We start with a 118-residue nanobody set against an LPP20-like lipoprotein domain-containing protein from Rhodobacterales. Every structure and binding effect here is predicted by computer, and none is measured in a laboratory.

Target sequence: MTGIGFSQVAGQPGRTLNERRLMAMRAARLDAMRDLAEQVHGLRLDSRTTVRDAVAVNDQIAGAVSGSIRGARLVRITPKGEDSYEVELALDADAVGYIVKAARQR

Starting nanobody: QVQLQESGGGLVQAGGSLRLSCAASGSVSGISVSGWYRQAPGKEREFVAAIYRRGSLLYADSVKGRFTISRDNAKNTVYLQMNSLKPEDTAVYYCAVRLSSSDSRDYWGQGTQVTVSS

The predicted pose of the binder on its target:
Amino acid sequence: MTGIGFSQVAGQPGRTLNERRLMAMRAARLDAMRDLAEQVHGLRLDSRTTVRDAVAVNDQIAGAVSGSIRGARLVRITPKGEDSYEVELALDADAVGYIVKAARQR
Amino acid sequence: QVQLQESGGGLVQAGGSLRLSCAASGSVSGISVSGWYRQAPGKEREFVAAIYRRGSLLYADSVKGRFTISRDNAKNTVYLQMNSLKPEDTAVYYCAVRLSSSDSRDYWGQGTQVTVSS
Repeated sequence: MTGIGFSQVAGQPGRTLNERRLMAMRAARLDAMRDLAEQVHGLRLDSRTTVRDAVAVNDQIAGAVSGSIRGARLVRITPKGEDSYEVELALDADAVGYIVKAARQR
Repeated sequence: QVQLQESGGGLVQAGGSLRLSCAASGSVSGISVSGWYRQAPGKEREFVAAIYRRGSLLYADSVKGRFTISRDNAKNTVYLQMNSLKPEDTAVYYCAVRLSSSDSRDYWGQGTQVTVSS
């Protein structure tokens, strides 16, 4: 499972172009984490429930999801022209399987 | 597997407009990025525009302000509105998508010809 994030250098905080570029790379990574979070929360537990439903009622599952996303592997950072960055993060099948298994506990 | 079909190409005079469409079919869930590329004769394929799943837009400098990428998620279709066309925009335009799968494979359409006469 991969998350893709994107950010532009324009509008980032920083006095120099290099400072704004670093902030854009960080913002793109955060956007990729949000993309992963949306995919993980949308995972089906059964025909009526998702991981999002389990997170809403169980702080341990919320913590497991958040921790897994923060631990996601950086696949690449790609400059897109002079003023943008793309970040790709990955959760492996074991991490996804762990979240789903934990969310199904009753 | 994803199949992509471009349409909307053709011949237009400089200053004119065209709208390209890219309809995606098959296993379309999990498309993370949709985009347009173009290749002129004797040149390498170049990036034109992209739209990310989270809604960010990216344009090549040569098309900013003239081209607009958009999508209709209900139809699994991505559009490229091309205004103020120039002879330099003459190329075969390709639609491409990236999937969120662990393979990260890109899928490409067969292309549509855009010709801008001076």

Numbering runs sequentially along each chain, without an antibody scheme. The nanobody sits across the target's strands and a neighboring helix. In CDR2, Tyr52, Ser56 and Leu58 gather around the target's Phe6, while Arg53 and Arg54 form salt bridges with Asp35 and Asp31 of the helix. Ser32 of CDR1 rests against the target's Ile4. In CDR3, Arg98 pairs with the target's Glu86, and Ser100 and Ser104 hydrogen-bond to its Thr2 and Glu88.

Each step makes one or two swaps in the best design so far, the template, and is compared with it.

## Step 1: positions 54 and 100

R54G+S100A is expected to hurt binding. The binder's Arg54 lies along the target's Asp31, Arg34 and Asp35, and glycine keeps no steady contact there. Ala100 only grazes the target's Thr2, losing serine's backbone hydrogen bonds. A new salt bridge from the binder's Asp106 to the target's Arg76 apparently cannot compensate, and we cannot divide the blame between the swaps.

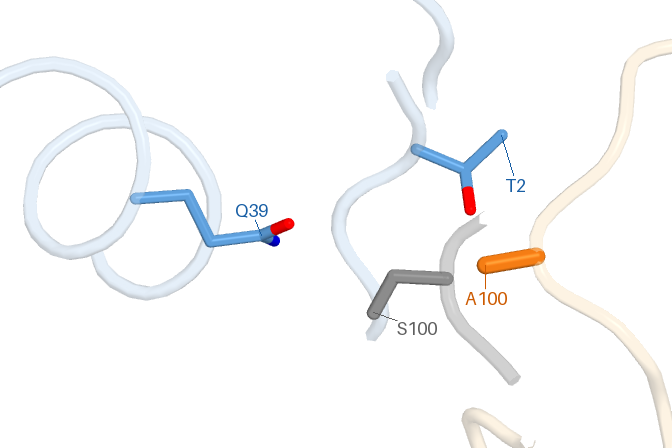
S100A beside the target's Thr2 and Gln39, with the old side chain gray, the new one orange and target residues blue. Only one of the repeated predictions is pictured each time, with dashes for its possible hydrogen bonds; only those that persist from model to model count as bonds in the text.

## Step 2: position 54

With R54Y alone, predicted affinity decreases sharply, and the model finds no reliable placement for the nanobody. Tyrosine is large but neutral, so it cannot replace the salt bridge to the target's Asp31. That bridge is probably worth having even with the target's positive Arg34 close by.

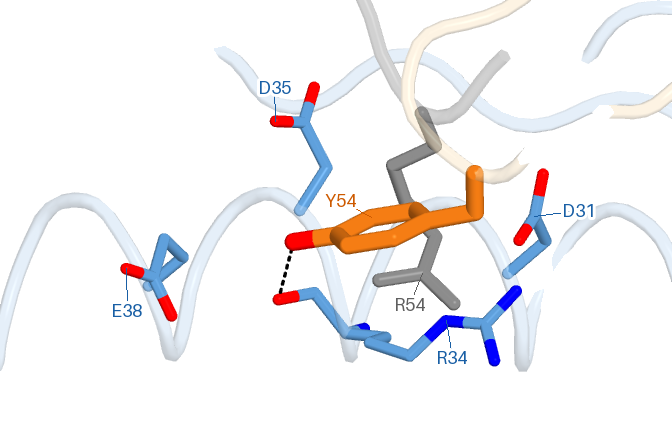
R54Y with the target's Asp31, Arg34, Asp35 and Glu38.

## Step 3: positions 32 and 53

S32N+R53S underperforms badly in silico, leaving no trustworthy complex to inspect. In the template, Ser32 rests on the target's Ile4, and Arg53 pairs with its Asp35 and leans on its Gln39. A larger polar group may crowd the isoleucine, or the lost charge may be the trouble.

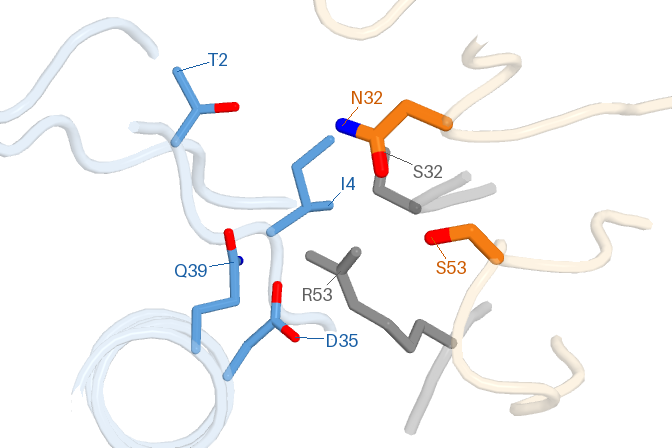
S32N and R53S with the target's Thr2, Ile4, Asp35 and Gln39.

## Step 4: positions 58 and 98

Computed binding goes far down with L58K+R98H, and the docking becomes uncertain. The binder's Leu58 touches the target's Phe6 and Lys80, so a lysine here could bring two positive charges together. Histidine, shorter than arginine and mostly neutral, is also unlikely to preserve the salt bridge from position 98 to the target's Glu86. Either could be responsible.

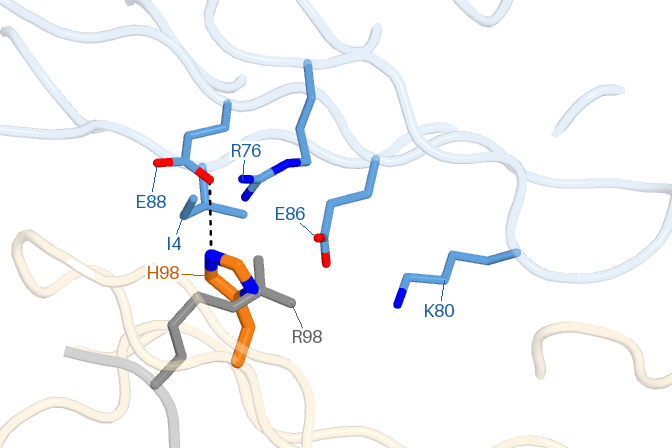
R98H with the target's Ile4, Arg76, Lys80, Glu86 and Glu88.

## Step 5: position 53

R53F is expected to hurt a great deal, and no dependable binding arrangement emerges. Phenylalanine offers bulk, but neither a charge for the target's Asp35 nor a polar group to suit its Gln39. We can infer that this patch of helix asks for more than a large side chain.

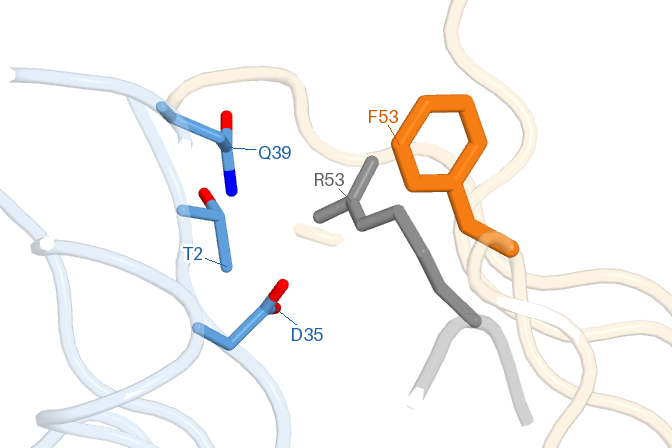
R53F with the target's Thr2, Asp35 and Gln39.

## Step 6: positions 54 and 58

R54Y+L58A underperforms the template in silico, though less severely than R54Y alone. This time we can see Tyr54 lying against the target's Arg34 and hydrogen-bonding to its Asp35 and Glu38, without the bridge to Asp31. Ala58 keeps the target's Phe6 but lets go of Lys80, and the binder's Ser100 loses a hydrogen bond to Thr2. Neutral bonds to the helix seem an incomplete substitute for the charge pair.

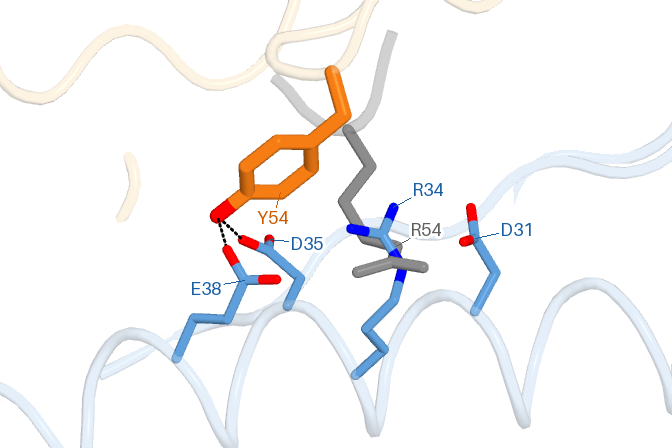
R54Y among the target's Asp31, Arg34, Asp35 and Glu38.

## Step 7: positions 33 and 100

Predicted affinity decreases steeply for V33F+S100P, whose position on the target is unresolved. The binder's Val33 only brushes the target's Ile4, and a phenyl ring may not fit there. Proline stiffens the loop and has no backbone NH, which could disrupt the pairing of position 100 with the target's Thr2.

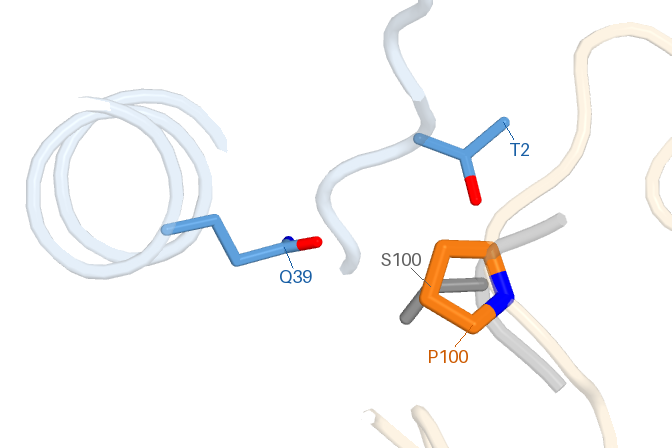
S100P with the target's Thr2 and Gln39.

## Step 8: position 52

Y52K makes computed binding go down. The binder's Tyr52 covers the target's Ile4 and Phe6 and hydrogen-bonds to Glu86. Lysine still touches the first two and bonds to the Ile4 backbone, but it gives up Glu86 and pairs with Asp31. The binder's Arg54 switches from Asp31 to Asp35, and Arg53 loses its bridge there. The added charge appears to reshuffle partners that are already taken.

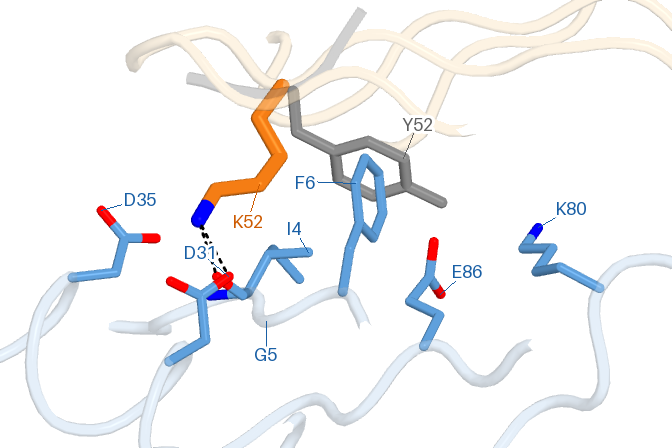
Y52K with the target's Ile4, Gly5, Phe6, Asp31, Asp35, Lys80 and Glu86.

## Step 9: positions 56 and 100

S56I+S100L is expected to hurt severely, and the model cannot settle on a complex. Two small serines, one against the target's Phe6 and one bonded to its Thr2, become bulky hydrocarbon side chains. Crowding at either site is plausible, but we have no contacts to confirm it.

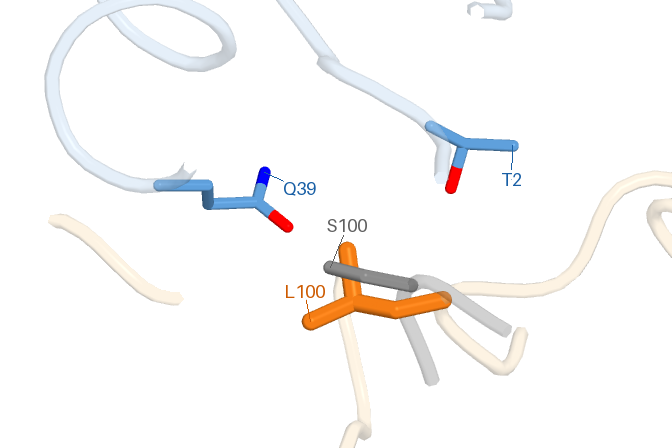
S100L with the target's Thr2 and Gln39.

## Step 10: position 52

For Y52G, predicted affinity decreases. Glycine makes only a glancing contact with the target's Phe6, and the contacts with its Ile4 and Glu86 disappear. The binder's Arg54 picks up the target's Glu38, but that seems a poor trade for a ring that covers nonpolar surface and supplies a hydrogen bond.

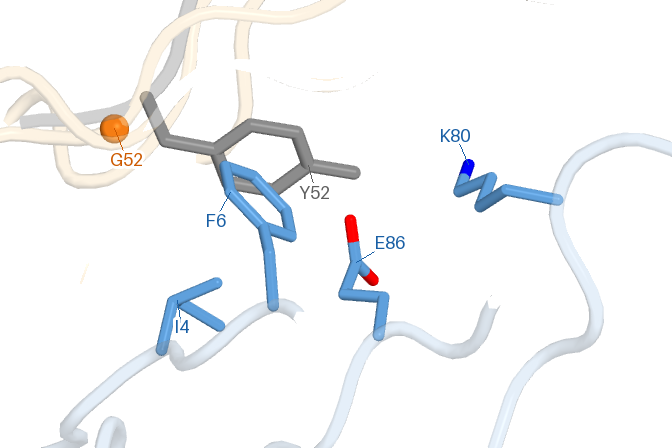
Y52G with the target's Ile4, Phe6, Lys80 and Glu86.

## Step 11: position 52

Y52R underperforms by a wide margin in silico and yields no credible docking. Like lysine, arginine adds a positive charge right beside the binder's Arg53 and Arg54. With glycine also falling short, tyrosine's combination of ring and hydroxyl looks well matched to the target's Ile4, Phe6 and Glu86.

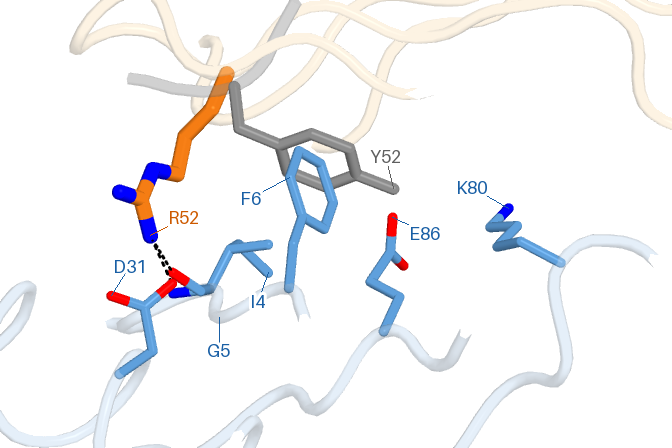
Y52R with the target's Ile4, Gly5, Phe6, Asp31, Lys80 and Glu86.

## Step 12: positions 52 and 54

Y52L+R54N sends computed binding far down, with no reliable interface. Leucine is nonpolar but has no hydroxyl for the target's Glu86, and asparagine has no charge for its Asp31. Both losses echo earlier steps, though their separate costs are unknown.

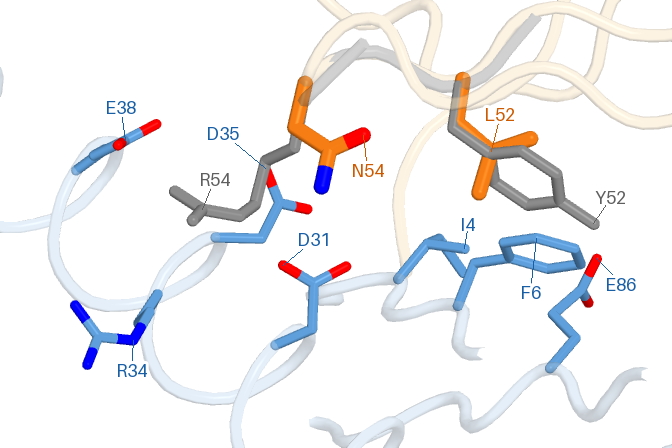
Y52L and R54N, laid onto the earlier design's pose, with the target's Ile4, Phe6, Asp31, Arg34, Asp35, Glu38 and Glu86.

## Step 13: position 58

L58A on its own is expected to help, and it becomes the template. Alanine keeps leucine's contact with the target's Phe6 and drops the one with Lys80. The contacts do not explain the gain, though a smaller side chain may let the nanobody settle more comfortably. The result also points to R54Y as the liability in step 6.

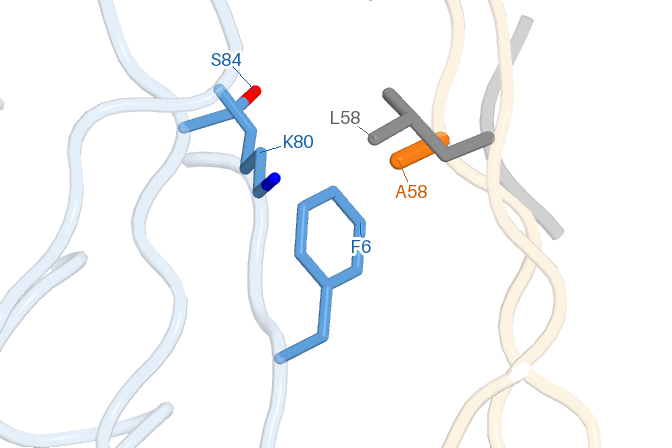
L58A with the target's Phe6, Lys80 and Ser84.

## Step 14: positions 32 and 100

Predicted affinity increases with S32G+S100T, and we carry both swaps forward. Gly32 largely withdraws from the target's Ile4. Thr100 retains the backbone pairing with the target's Thr2, nestles against Thr2 and Ile4, and hydrogen-bonds to Gln39. Threonine keeps the hydroxyl that alanine, proline and leucine lack, and its methyl may use room freed by the glycine. Neither swap is tested alone, so the credit belongs to the pair.

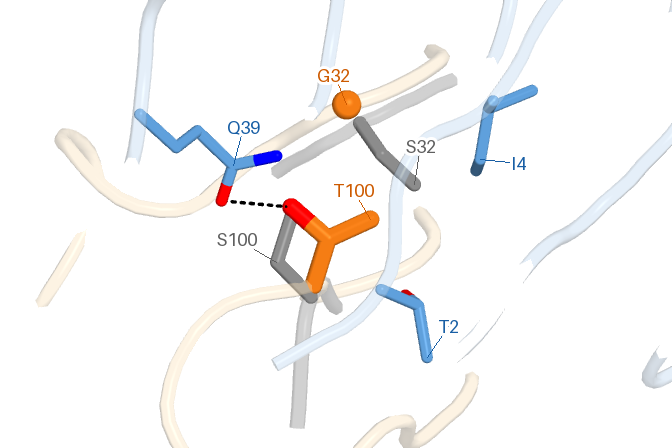
S32G and S100T with the target's Thr2, Ile4 and Gln39.

## Step 15: position 53

Computed binding goes down sharply with R53S. Serine hardly reaches the target's Asp35, so the salt bridge and the Gln39 contact are gone, while the binder's Thr100 gains a backbone hydrogen bond to Thr2. With both a small polar and a large aromatic replacement faring badly, arginine's charge and reach are probably what count.

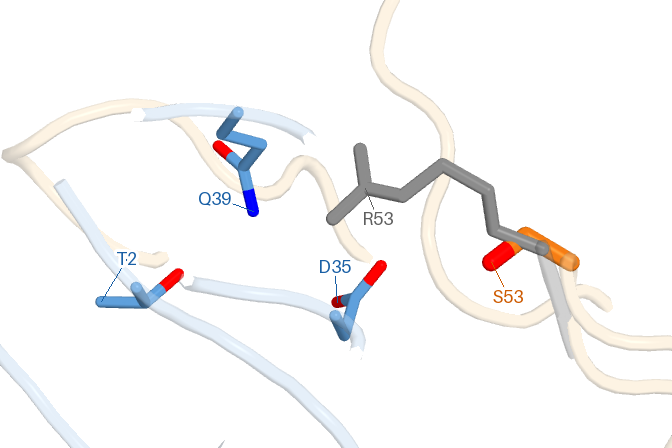
R53S with the target's Thr2, Asp35 and Gln39.

## Step 16: positions 56 and 99

S56G+L99V outperforms the template in silico and replaces it. Gly56 touches the target's Phe6 more lightly than serine does, and position 99 has no steady target contact before or after. The gains appear elsewhere: the binder's Ala58 now meets the target's Lys80, and Ser102 forms a backbone hydrogen bond with its Met1. The loops may be seating differently, through either swap or both.

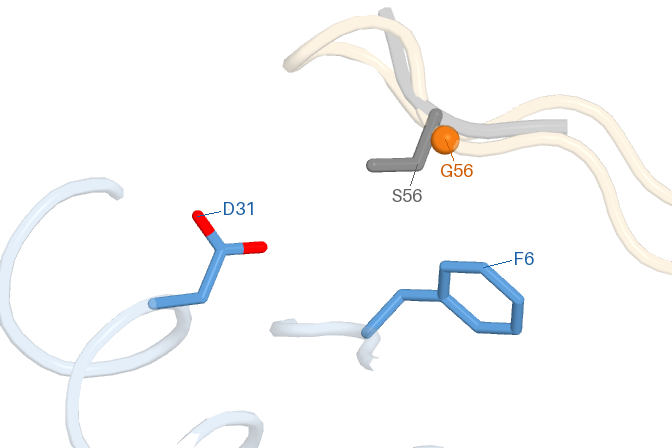
S56G with the target's Phe6 and Asp31.

## Step 17: positions 57 and 104

L57P+S104V is expected to hurt considerably. Pro57, like the leucine, only skims the target's Phe6 and Gln8, though it may strain CDR2. Val104 leans on the target's Thr2 but cannot make serine's hydrogen bond to Glu88, and the bond from the binder's Ser102 to Met1 vanishes too. Those lost bonds are a plausible cause, but proline may share the blame.

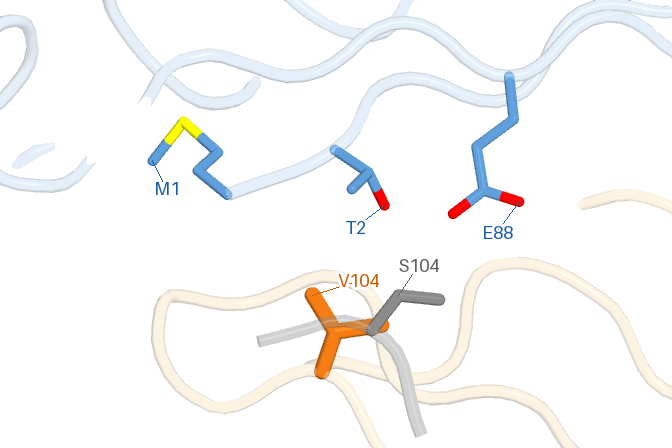
S104V with the target's Met1, Thr2 and Glu88.

## What this target wants

The best design is the template from step 16, carrying S32G+S56G+L58A+L99V+S100T. It far outperforms the start in silico, and its interface is modelled with confidence.

Final nanobody: QVQLQESGGGLVQAGGSLRLSCAASGSVSGIGVSGWYRQAPGKEREFVAAIYRRGGLAYADSVKGRFTISRDNAKNTVYLQMNSLKPEDTAVYYCAVRVTSSDSRDYWGQGTQVTVSS

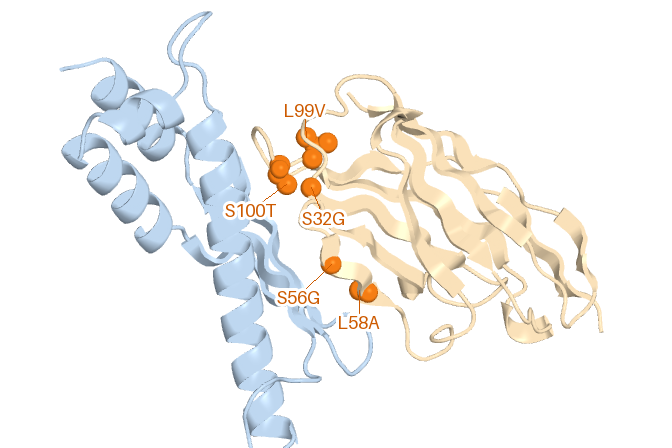
The final complex, with the target pale blue, the binder pale orange and side chains that differ from the start as orange spheres.

The predictions favor keeping CDR2's three large side chains: tyrosine at 52 for the target's Ile4, Phe6 and Glu86, and arginines at 53 and 54 for its Asp35 and Asp31. Around them they favor small residues, with alanine at 58 and, on evidence from paired swaps only, glycine at 32 and 56.

In CDR3, the favored design has Arg98 bridging the target's Glu86 and Glu88, Thr100 and Ser102 pairing with the backbone of its first strand, and the Ser104 hydroxyl bonding to Glu88. The framework adds support, with Tyr37 and Phe47 meeting the target's Lys80, and Lys64 pairing with its Asp83.

The predictions argue against removing either CDR2 arginine or adding positive charge at 52. More tentatively, since these swaps come in pairs, they discourage bulk at 32, 33 and 56, lysine at 58, histidine at 98, proline at 57 or 100, and losing the hydroxyl at 100 or 104.